The target was a DUF2513 domain-containing protein from an unclassified Synechococcus; the sequence used may represent a single domain.

Target sequence: MFSDPFIDEQFIRKLLRDINERRNDLPLHDRKIWPDAPDKILDHLQIIIDHNLIEGALIPFRGERTICIDKITWQGEEVLNRSS

The site comprised a pair of strands, the turn joining them and a neighbouring loop. The binder was an antibody Fv, with its heavy chain (HC) and light chain (LC) each numbered sequentially.

Starting design: VH: QVQLTESGPGLVAPSQSLSITCTVSGFTHKLHNDHWVRQPPGKGLEWLVVIDFEGDESYNSALKSRLSISKDNSKSQVFLKMNSLQTDDTAMYYCAREAADTYWGQGTTLTVSS VL: DIELTQSPATLSVTPGDSVSLSCRASQSVGDFLHWYQQKSHESPRLLIKYVSELVSGIPSRFSGSGSGTDFTLSINSVETEDFGMYFCQQVYEYPRTFGGGTKLEIK

Folding the sequences together gives this model.
């Protein structure tokens, strides 16, 4: 799945589940799902975007890192549907 | 494939108003910020205004009283209005759409001359 | 408003030289600093996002570094197509602001 051994796949799946619980409200920016959105979450959202698991982007917004989330991709749905 | 095209009047007399339209094609994402930027001949870039993805507007401090921005998402258009034009408003006017990357139009020239 | 000061105003070089362009902010902008290239009669072209992220399609001879208030655009082995204007832009807050630009010209 991920070639980088430092990628926390369990955390990626948690974030995808959090997004999926709000899928009918998309598009949303990150702090609508995670009000404090620490750097760890923002960094992993970027990994999720880079691996095409969601459609989204970092968009500068009012002096803060903001990840805007449009939809979960087919590849993201496959990750969500896998048994662990 | 993302294309932004500005359309404006070209030549305007002092004290009149400017209306410029930016038409966006080939852009498929829902969230973005739309900006206007101008550049006087032979000079640097001057940021004018944004309408952000929440619909909030922010303005260049010196020009705030003369500027407005609006958009029509159904037509993929962004509008700039600028009142009380003076000769030093002569510039190239660009629209830009900020998302993961920032996409710029080719610009439209405004000349303010009596 | 956050002021961006670019130096030098003009940089005259021979193709093959390596150069560095400076951008300094009047207050911290973190990593929210972009670099643009603008050739004569063209729209600005985004080169580098967030200090150091090279935009797809931009040659690897371009690089960026810095943080906070002090930022650098470097061009390793300038090519003839690199001559033109270079602008920094802070994207930390509104109003957005640009630096005054550095003109890169042939010696």
């Amino acid at each position: 799945m991920f070639s980088d051994p430092f990628i926390d796949e369990q955390f990626i799946r948690k974030l995808l589940r959090d997004i999926n619980e709000r899928r009918n409200d998309l598009p949303l920016h990150d702090r609508k799902i995670w009000p404090d959105a620490p750097d760890k979450i923002l960094d992993h959202l970027q990994i999720i975007i880079d691996h095409n698991l969601i459609e989204g982007a970092l968009i500068p917004f009012r002096g803060e890192r903001t990840i805007c989330i449009d939809k979960i991709t087919w590849q993201g749905e496959e990750v969500l549907n896998r048994s662990s | 494939q993302v294309q932004l095209t500005e359309s404006g009047p070209g030549l305007v007399a002092p004290s009149q108003s400017l209306s410029i339209t930016c038409t966006v094609s080939g852009f498929t994402h829902k969230l973005h910020n739309d900006h206007w930027v101008r550049q006087p001949p032979g000079k640097g870039l001057e940021w004018l205004v944004v309408i952000d993805f929440e619909g909030d507007e922010s303005y260049n401090s010196a020009l705030k009283s003369r500027l407005s921005i609006s958009k029509d998402n159904s037509k993929s258009q962004v509008f700039l209005k600028m009142n009380s034009l003076q000769t030093d408003d002569t510039a190239m006017y660009y629209c830009a759409r900020e998302a993961a990357d920032t996409y710029w139009g080719q610009g439209t020239t405004l000349t303010v001359s009596s | 408003d956050i002021e961006l000061t670019q130096s030098p105003a003009t940089l005259s070089v021979t193709p093959g030289d390596s150069v560095s362009l400076s951008c300094r902010a009047s207050q911290s902008v973190g990593d929210f600093l972009h670099w643009y290239q603008q050739k004569s009669h063209e729209s600005p072209r985004l080169l580098i996002k967030y200090v150091s992220e090279l935009v797809s399609g931009i040659p690897s001879r371009f690089s960026g570094s810095g943080s906070g208030t002090d930022f650098t655009l470097s061009i390793n082995s300038v090519e003839t197509e690199d001559f033109g204007m270079y602008f920094c832009q802070q994207v930390y807050e509104y109003p957005r602001t640009f630096g005054g630009g550095t003109k890169l010209e042939i010696k």

Initially, the HC loops met target Pro27, His29, Phe61, Cys68 and Asp70, and HC Asp52, Glu54 and Asp56 formed salt bridges with target Arg62. The LC covered target Leu58 and Gly63 to Arg65, and both chains contacted target Pro60. Binding was never measured, and all structures and outcomes here are computational predictions. Each variant was built from, and compared with, the best design up to that point, termed the baseline.

## Variant 1: HC D52P and E98F

Swapping in HC D52P and E98F was expected to reduce affinity sharply. The swaps removed a salt-bridge partner of target Arg62 and put an aromatic ring where glutamate had rested against target Pro60. The complex could not be modelled reliably, so lost charge, loop strain and crowding were only possible explanations.

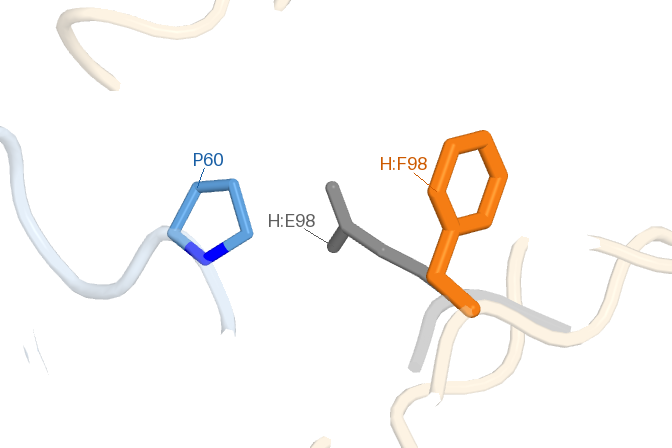
HC E98F near target Pro60, overlaid on the baseline pose, with the old side chain in gray, the new one in orange and the target in blue. Here and below, any dashes link polar atoms that lie close in one sampled model; only those that persist from model to model count as bonds in the text.

## Variant 2: HC L31P, F53H and E54P

With HC L31P, F53H and E54P, the design ranked lower. In the baseline, HC Leu31 lay against target Pro27 and Cys68, HC Phe53 against target His29, Phe61 and Cys68, and HC Glu54 paired with target Arg62. No dependable pose emerged. The prolines may have distorted their loops, compounding the loss of hydrophobic surface and charge.

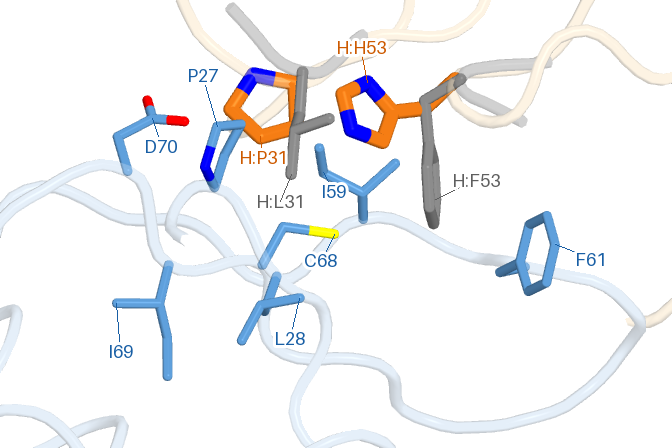
HC L31P and F53H overlaid on the baseline pose, near target Pro27, Phe61 and Cys68.

## Variant 3: HC F53Y and E54Q

The HC swaps F53Y and E54Q lowered the ranking. The first added a hydroxyl to the ring beside target His29, Phe61 and Cys68, and the second neutralized a partner of target Arg62. Either could have been costly, but the variant's placement was too uncertain to tell.

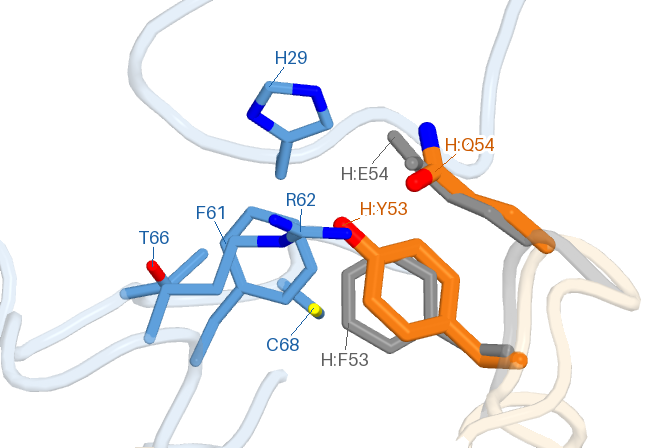
HC F53Y and E54Q with target His29, Phe61, Arg62 and Cys68.

## Variant 4: HC E98L, LC Y92N and E93D

Combining HC E98L with LC Y92N and E93D gave a design that ranked far lower. Previously, HC Glu98 had contacted target Pro60, LC Tyr92 had packed and formed a backbone hydrogen bond with target Gly63, and LC Glu93 had grazed that glycine. The new contacts could not be established, leaving the cause unresolved.

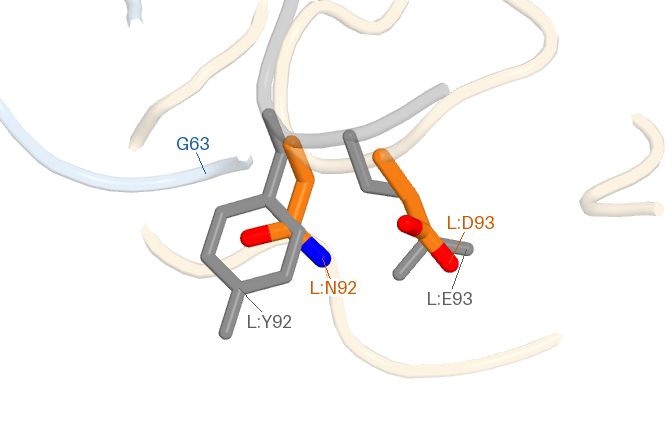
LC Y92N and E93D beside target Gly63.

## Variant 5: HC L31R, LC Y50V

Reduced affinity was expected from HC L31R with LC Y50V. Arginine brought a charge to a position facing the largely nonpolar target Pro27 and Cys68, while valine replaced a ring that had covered target Leu58 and Pro60. Poorer packing was plausible, although no reliable pose supported it.

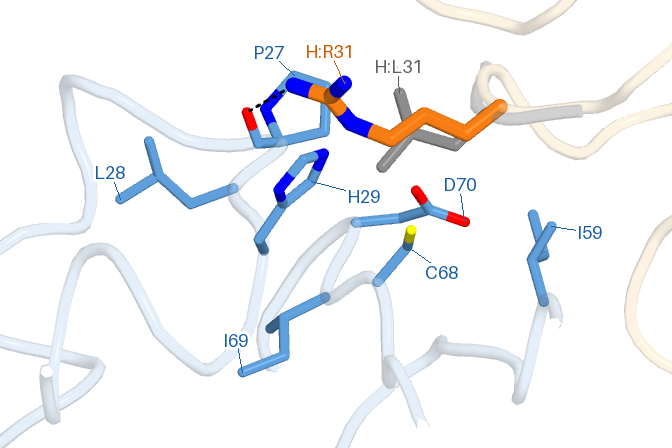
HC L31R with target Pro27, Leu28, Cys68 and their neighbours.

## Variant 6: LC E53Q and Y92I

The variant carrying LC E53Q and Y92I ranked higher and became the baseline. LC Ile92 lost the tyrosine's packing against target Gly63 but kept the hydrogen bond, which joined the backbones and needed no aromatic ring. LC position 53 made no consistent contact before or after. These contacts did not explain the gain.

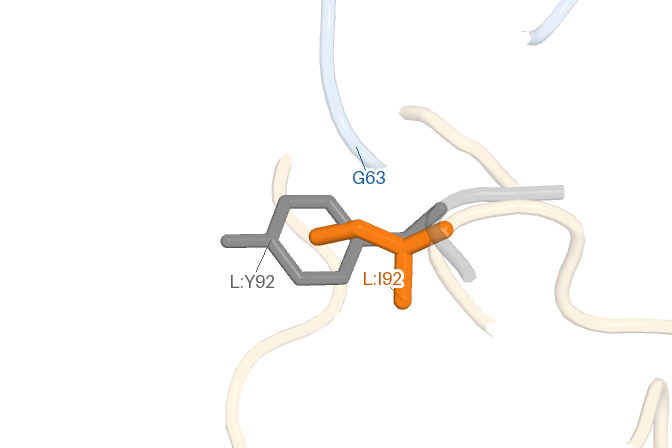
LC Y92I beside target Gly63.

## Variant 7: HC H32N and F53L

Together, HC H32N and F53L were expected to enhance affinity greatly, and both were kept. HC Leu53 still met target His29 and Phe61 but no longer reached Cys68. HC Asn32 brushed target Ile59, whereas the histidine had made no stable contact.

Further contacts appeared elsewhere: HC His29 packed against target Gly56, the HC Lys30 backbone hydrogen-bonded to target Asp70, and LC Asp31 formed a salt bridge with target Arg65. The smaller side chains may have let the Fv settle more closely, though their contributions could not be separated.

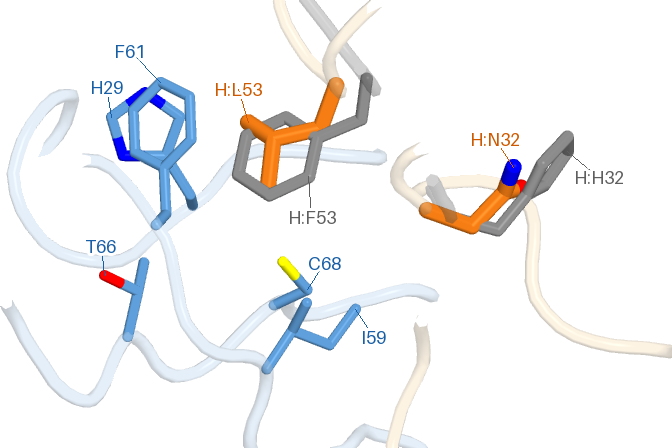
HC H32N and F53L with target His29, Ile59, Phe61 and Cys68.

## Variant 8: HC N32F and E98T

Introducing HC N32F and E98T left the design ranked much lower. A bulky ring replaced the small amide near target Ile59, and a short, branched residue replaced the glutamate against target Pro60. Without a trustworthy pose, crowding and lost reach remained conjectures.

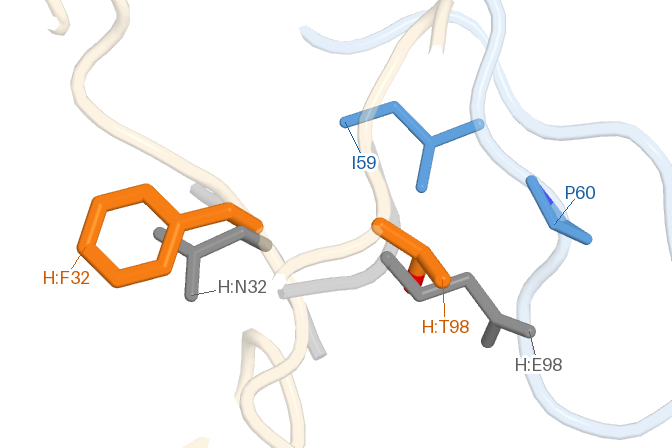
HC N32F and E98T with target Ile59 and Pro60.

## Variant 9: HC A100P, LC D31N

A large reduction in affinity was predicted for HC A100P with LC D31N. HC Pro100 rested on target Ala57, where alanine had only skimmed Ala57 to Ile59. LC Asn31 lost the salt bridge to target Arg65, and LC Tyr50 took over from LC Phe32 against target Pro60. The missing charge pair was a likely cost, though proline may also have constrained its loop.

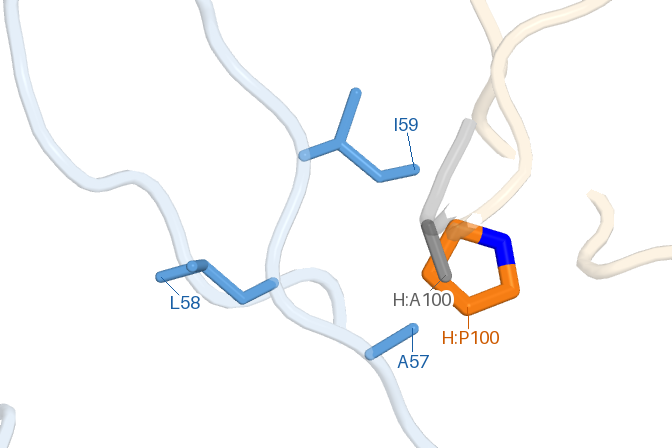
HC A100P with target Ala57, Leu58 and Ile59.

## Variant 10: HC L31Y and A100Y, LC F32A

The combination of HC L31Y, HC A100Y and LC F32A ranked far lower. HC Tyr31 kept the leucine's contacts, reached target His29 and hydrogen-bonded to the target Pro27 backbone, while HC Tyr100 packed against target Ala57. However, LC Ala32 gave up the packing on target Pro60 and Gly63 to Arg65. The contact of HC His29 with target Gly56 and the bond from HC Lys30 to target Asp70 also disappeared. These losses apparently outweighed the additions.

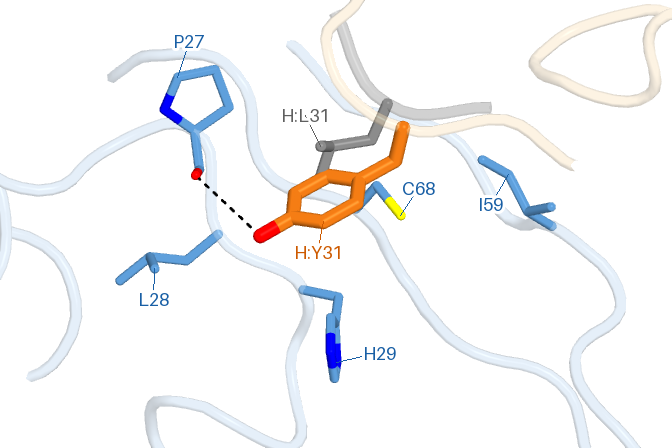
HC L31Y with target Pro27, Leu28, His29 and Cys68.

## Variant 11: HC D101N, LC F32L and R96Y

HC D101N with LC F32L and R96Y was expected to enhance affinity, and all three swaps entered the baseline. LC Leu32 left target Pro60 but, unlike alanine, still covered Gly63 to Arg65. LC Tyr50 gained packing on target Pro60, as did LC Ile92 on target Gly63. LC position 96 remained marginal to target Pro60, and HC position 101 made no lasting contact in either form. Leucine seemed large enough for the turn, but the other swaps may have helped indirectly.

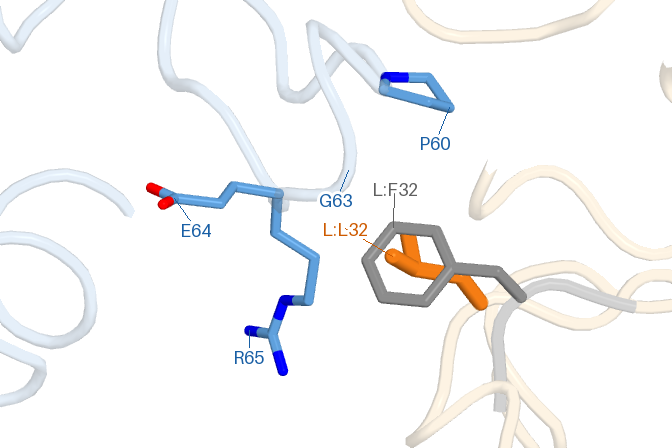
LC F32L with target Pro60, Gly63, Glu64 and Arg65.

## Variant 12: HC A100D, LC Y50F

Adding HC A100D and LC Y50F raised the ranking, and both were carried forward. LC Phe50 retained target Leu58, Pro60 and Arg65 and added Ile59, while HC Asp100 only grazed target Ala57. HC Leu53 and Glu98 also reached target Ile59, and the framework residue LC Lys49 hydrogen-bonded to the target Leu58 backbone. LC Ile92 lost its backbone bond to target Gly63. Removing the hydroxyl may have improved the fit against this hydrophobic strand, although that swap was not tested alone.

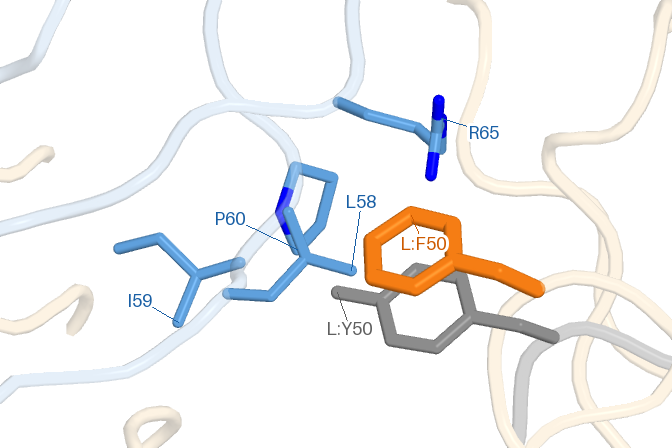
LC Y50F with target Leu58, Ile59, Pro60 and Arg65.

## Variant 13: HC L31N and N33G

Affinity was expected to fall with HC L31N and N33G. HC Leu31 had covered target Pro27, Leu28 and Cys68, and HC Asn33 had hydrogen-bonded to the target Pro60 backbone. Neither replacement held a contact, and HC Lys30 lost its hold on target Asp70. An amide probably suited the nonpolar patch poorly, and glycine offered no side chain for hydrogen bonding.

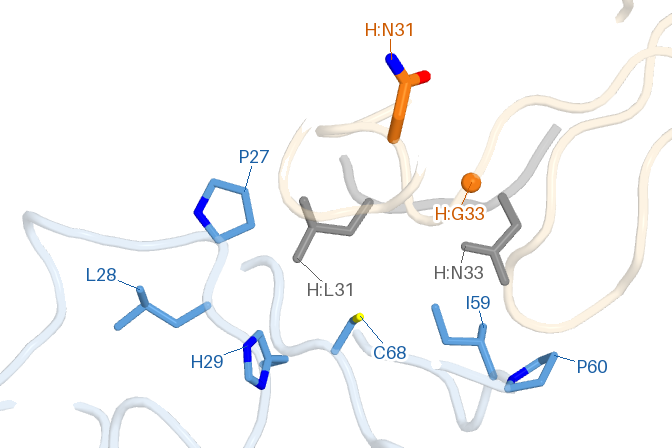
HC L31N and N33G with target Pro27, Leu28, Pro60 and Cys68.

## Variant 14: LC L32F and F50Y

Restoring two starting residues through LC L32F and F50Y produced a lower-ranked design. LC Phe32 added target Pro60 and Arg65 to the leucine's baseline contacts, but LC Tyr50 lost target Ile59 and Pro60. HC Leu53 and Glu98 also left target Ile59, and the LC Lys49 hydrogen bond disappeared. This suggested that the leucine and phenylalanine pair seated both chains better on the strand.

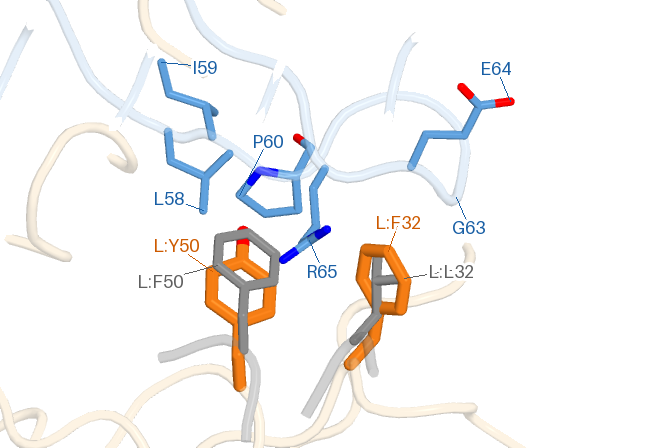
LC L32F and F50Y with target Leu58 to Pro60 and Gly63 to Arg65.

## Variant 15: HC E54K and D56N

HC E54K and D56N were expected to reduce affinity substantially. Both acids had formed salt bridges with target Arg62, and HC Glu54 had also paired with target Lys32, hydrogen-bonded to target His29 and packed against target Phe61. Neither new residue engaged the target consistently, and the pose shifted. Lost attraction, perhaps with repulsion of the new lysine by this basic patch, was the likely cause.

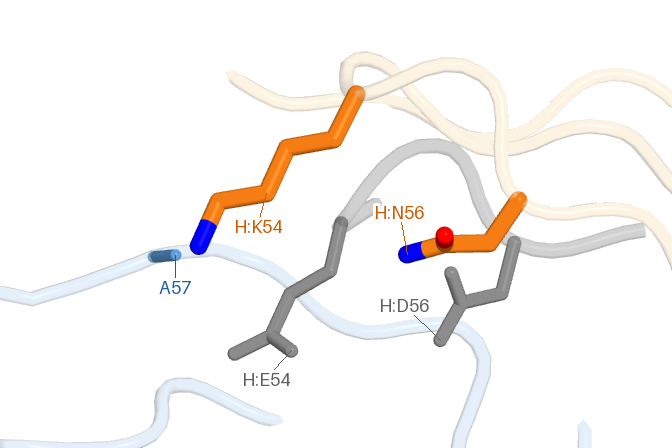
HC E54K and D56N with target Ala57, the baseline binder overlaid on the new pose.

## Variant 16: HC D52L and E98W

With HC D52L and E98W, the ranking dropped steeply. HC Asp52 had lain against target Phe61, and HC Glu98 against target Ile59 and Pro60. The Fv now adopted a different pose, with HC Leu52 on target Pro35 and HC Trp98 on target Asp36. The original interface may have been unable to accommodate these more hydrophobic, bulkier residues.

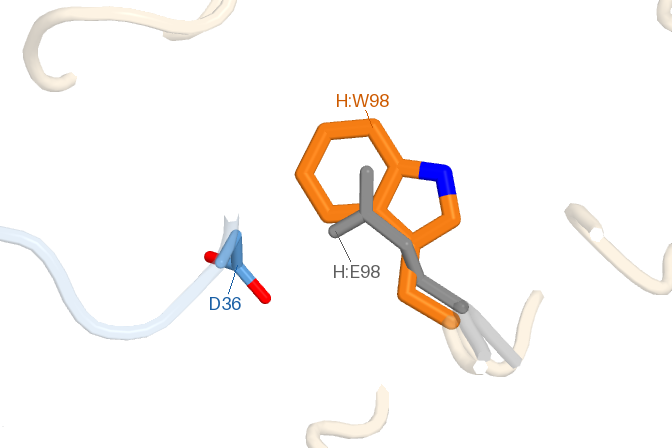
HC E98W with target Asp36, the baseline binder overlaid on the new pose.

## Variant 17: HC E98P, LC Q53N

The pairing of HC E98P and LC Q53N ranked far lower. In the baseline, HC Glu98 contacted target Ile59 and Pro60, and LC Gln53 hydrogen-bonded to target Gln46. Proline may have reshaped its loop and asparagine may have been too short, but no credible pose was available to check either idea.

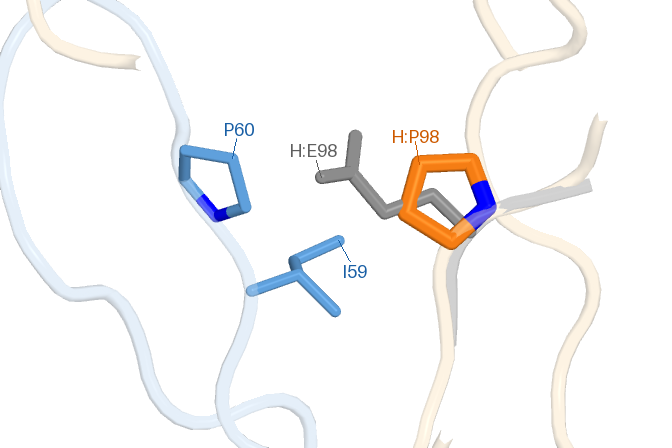
HC E98P overlaid on the baseline pose, with target Ile59 and Pro60.

## Final design and interface preferences

Variant 12 was the best design overall, ranking far higher than the start with a confidently predicted interface. It carried HC H32N, F53L, A100D and D101N, and LC F32L, Y50F, E53Q, Y92I and R96Y.

Final design: VH: QVQLTESGPGLVAPSQSLSITCTVSGFTHKLNNDHWVRQPPGKGLEWLVVIDLEGDESYNSALKSRLSISKDNSKSQVFLKMNSLQTDDTAMYYCAREADNTYWGQGTTLTVSS VL: DIELTQSPATLSVTPGDSVSLSCRASQSVGDLLHWYQQKSHESPRLLIKFVSQLVSGIPSRFSGSGSGTDFTLSINSVETEDFGMYFCQQVIEYPYTFGGGTKLEIK

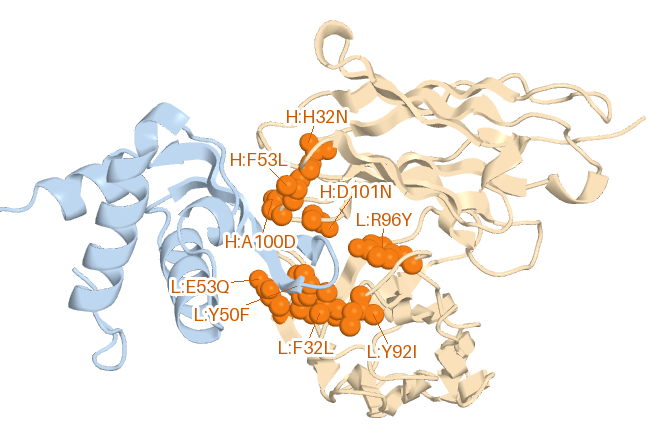
The final complex, with the target in pale blue, the binder in pale orange and side chains changed from the start as orange spheres.

Because swaps were always combined, preferences at single positions were inferred. The predictions favored a hydrophobic centre of moderately sized side chains: HC Leu31 on target Pro27, Leu28 and Cys68, HC Leu53 on target His29, Ile59 and Phe61, LC Phe50 along target Leu58 to Pro60, and LC Leu32 and Ile92 at the turn around target Gly63.

Around this centre, they favored acids facing the target's basic residues, with HC Glu54 and Asp56 at target Arg62 and LC Asp31 at target Arg65. Hydrogen bonds linked HC His29 and Lys30 to target Asp70, HC Asn33 and LC Lys49 to the target backbone, and LC Gln53 to target Gln46.

The predictions disfavored neutralizing or reversing those acids, placing charged or small polar residues at HC position 31, cutting LC position 32 back to alanine, and introducing proline into the contacting HC loops. They also favored keeping HC Glu98, since every variant that replaced it ranked far lower.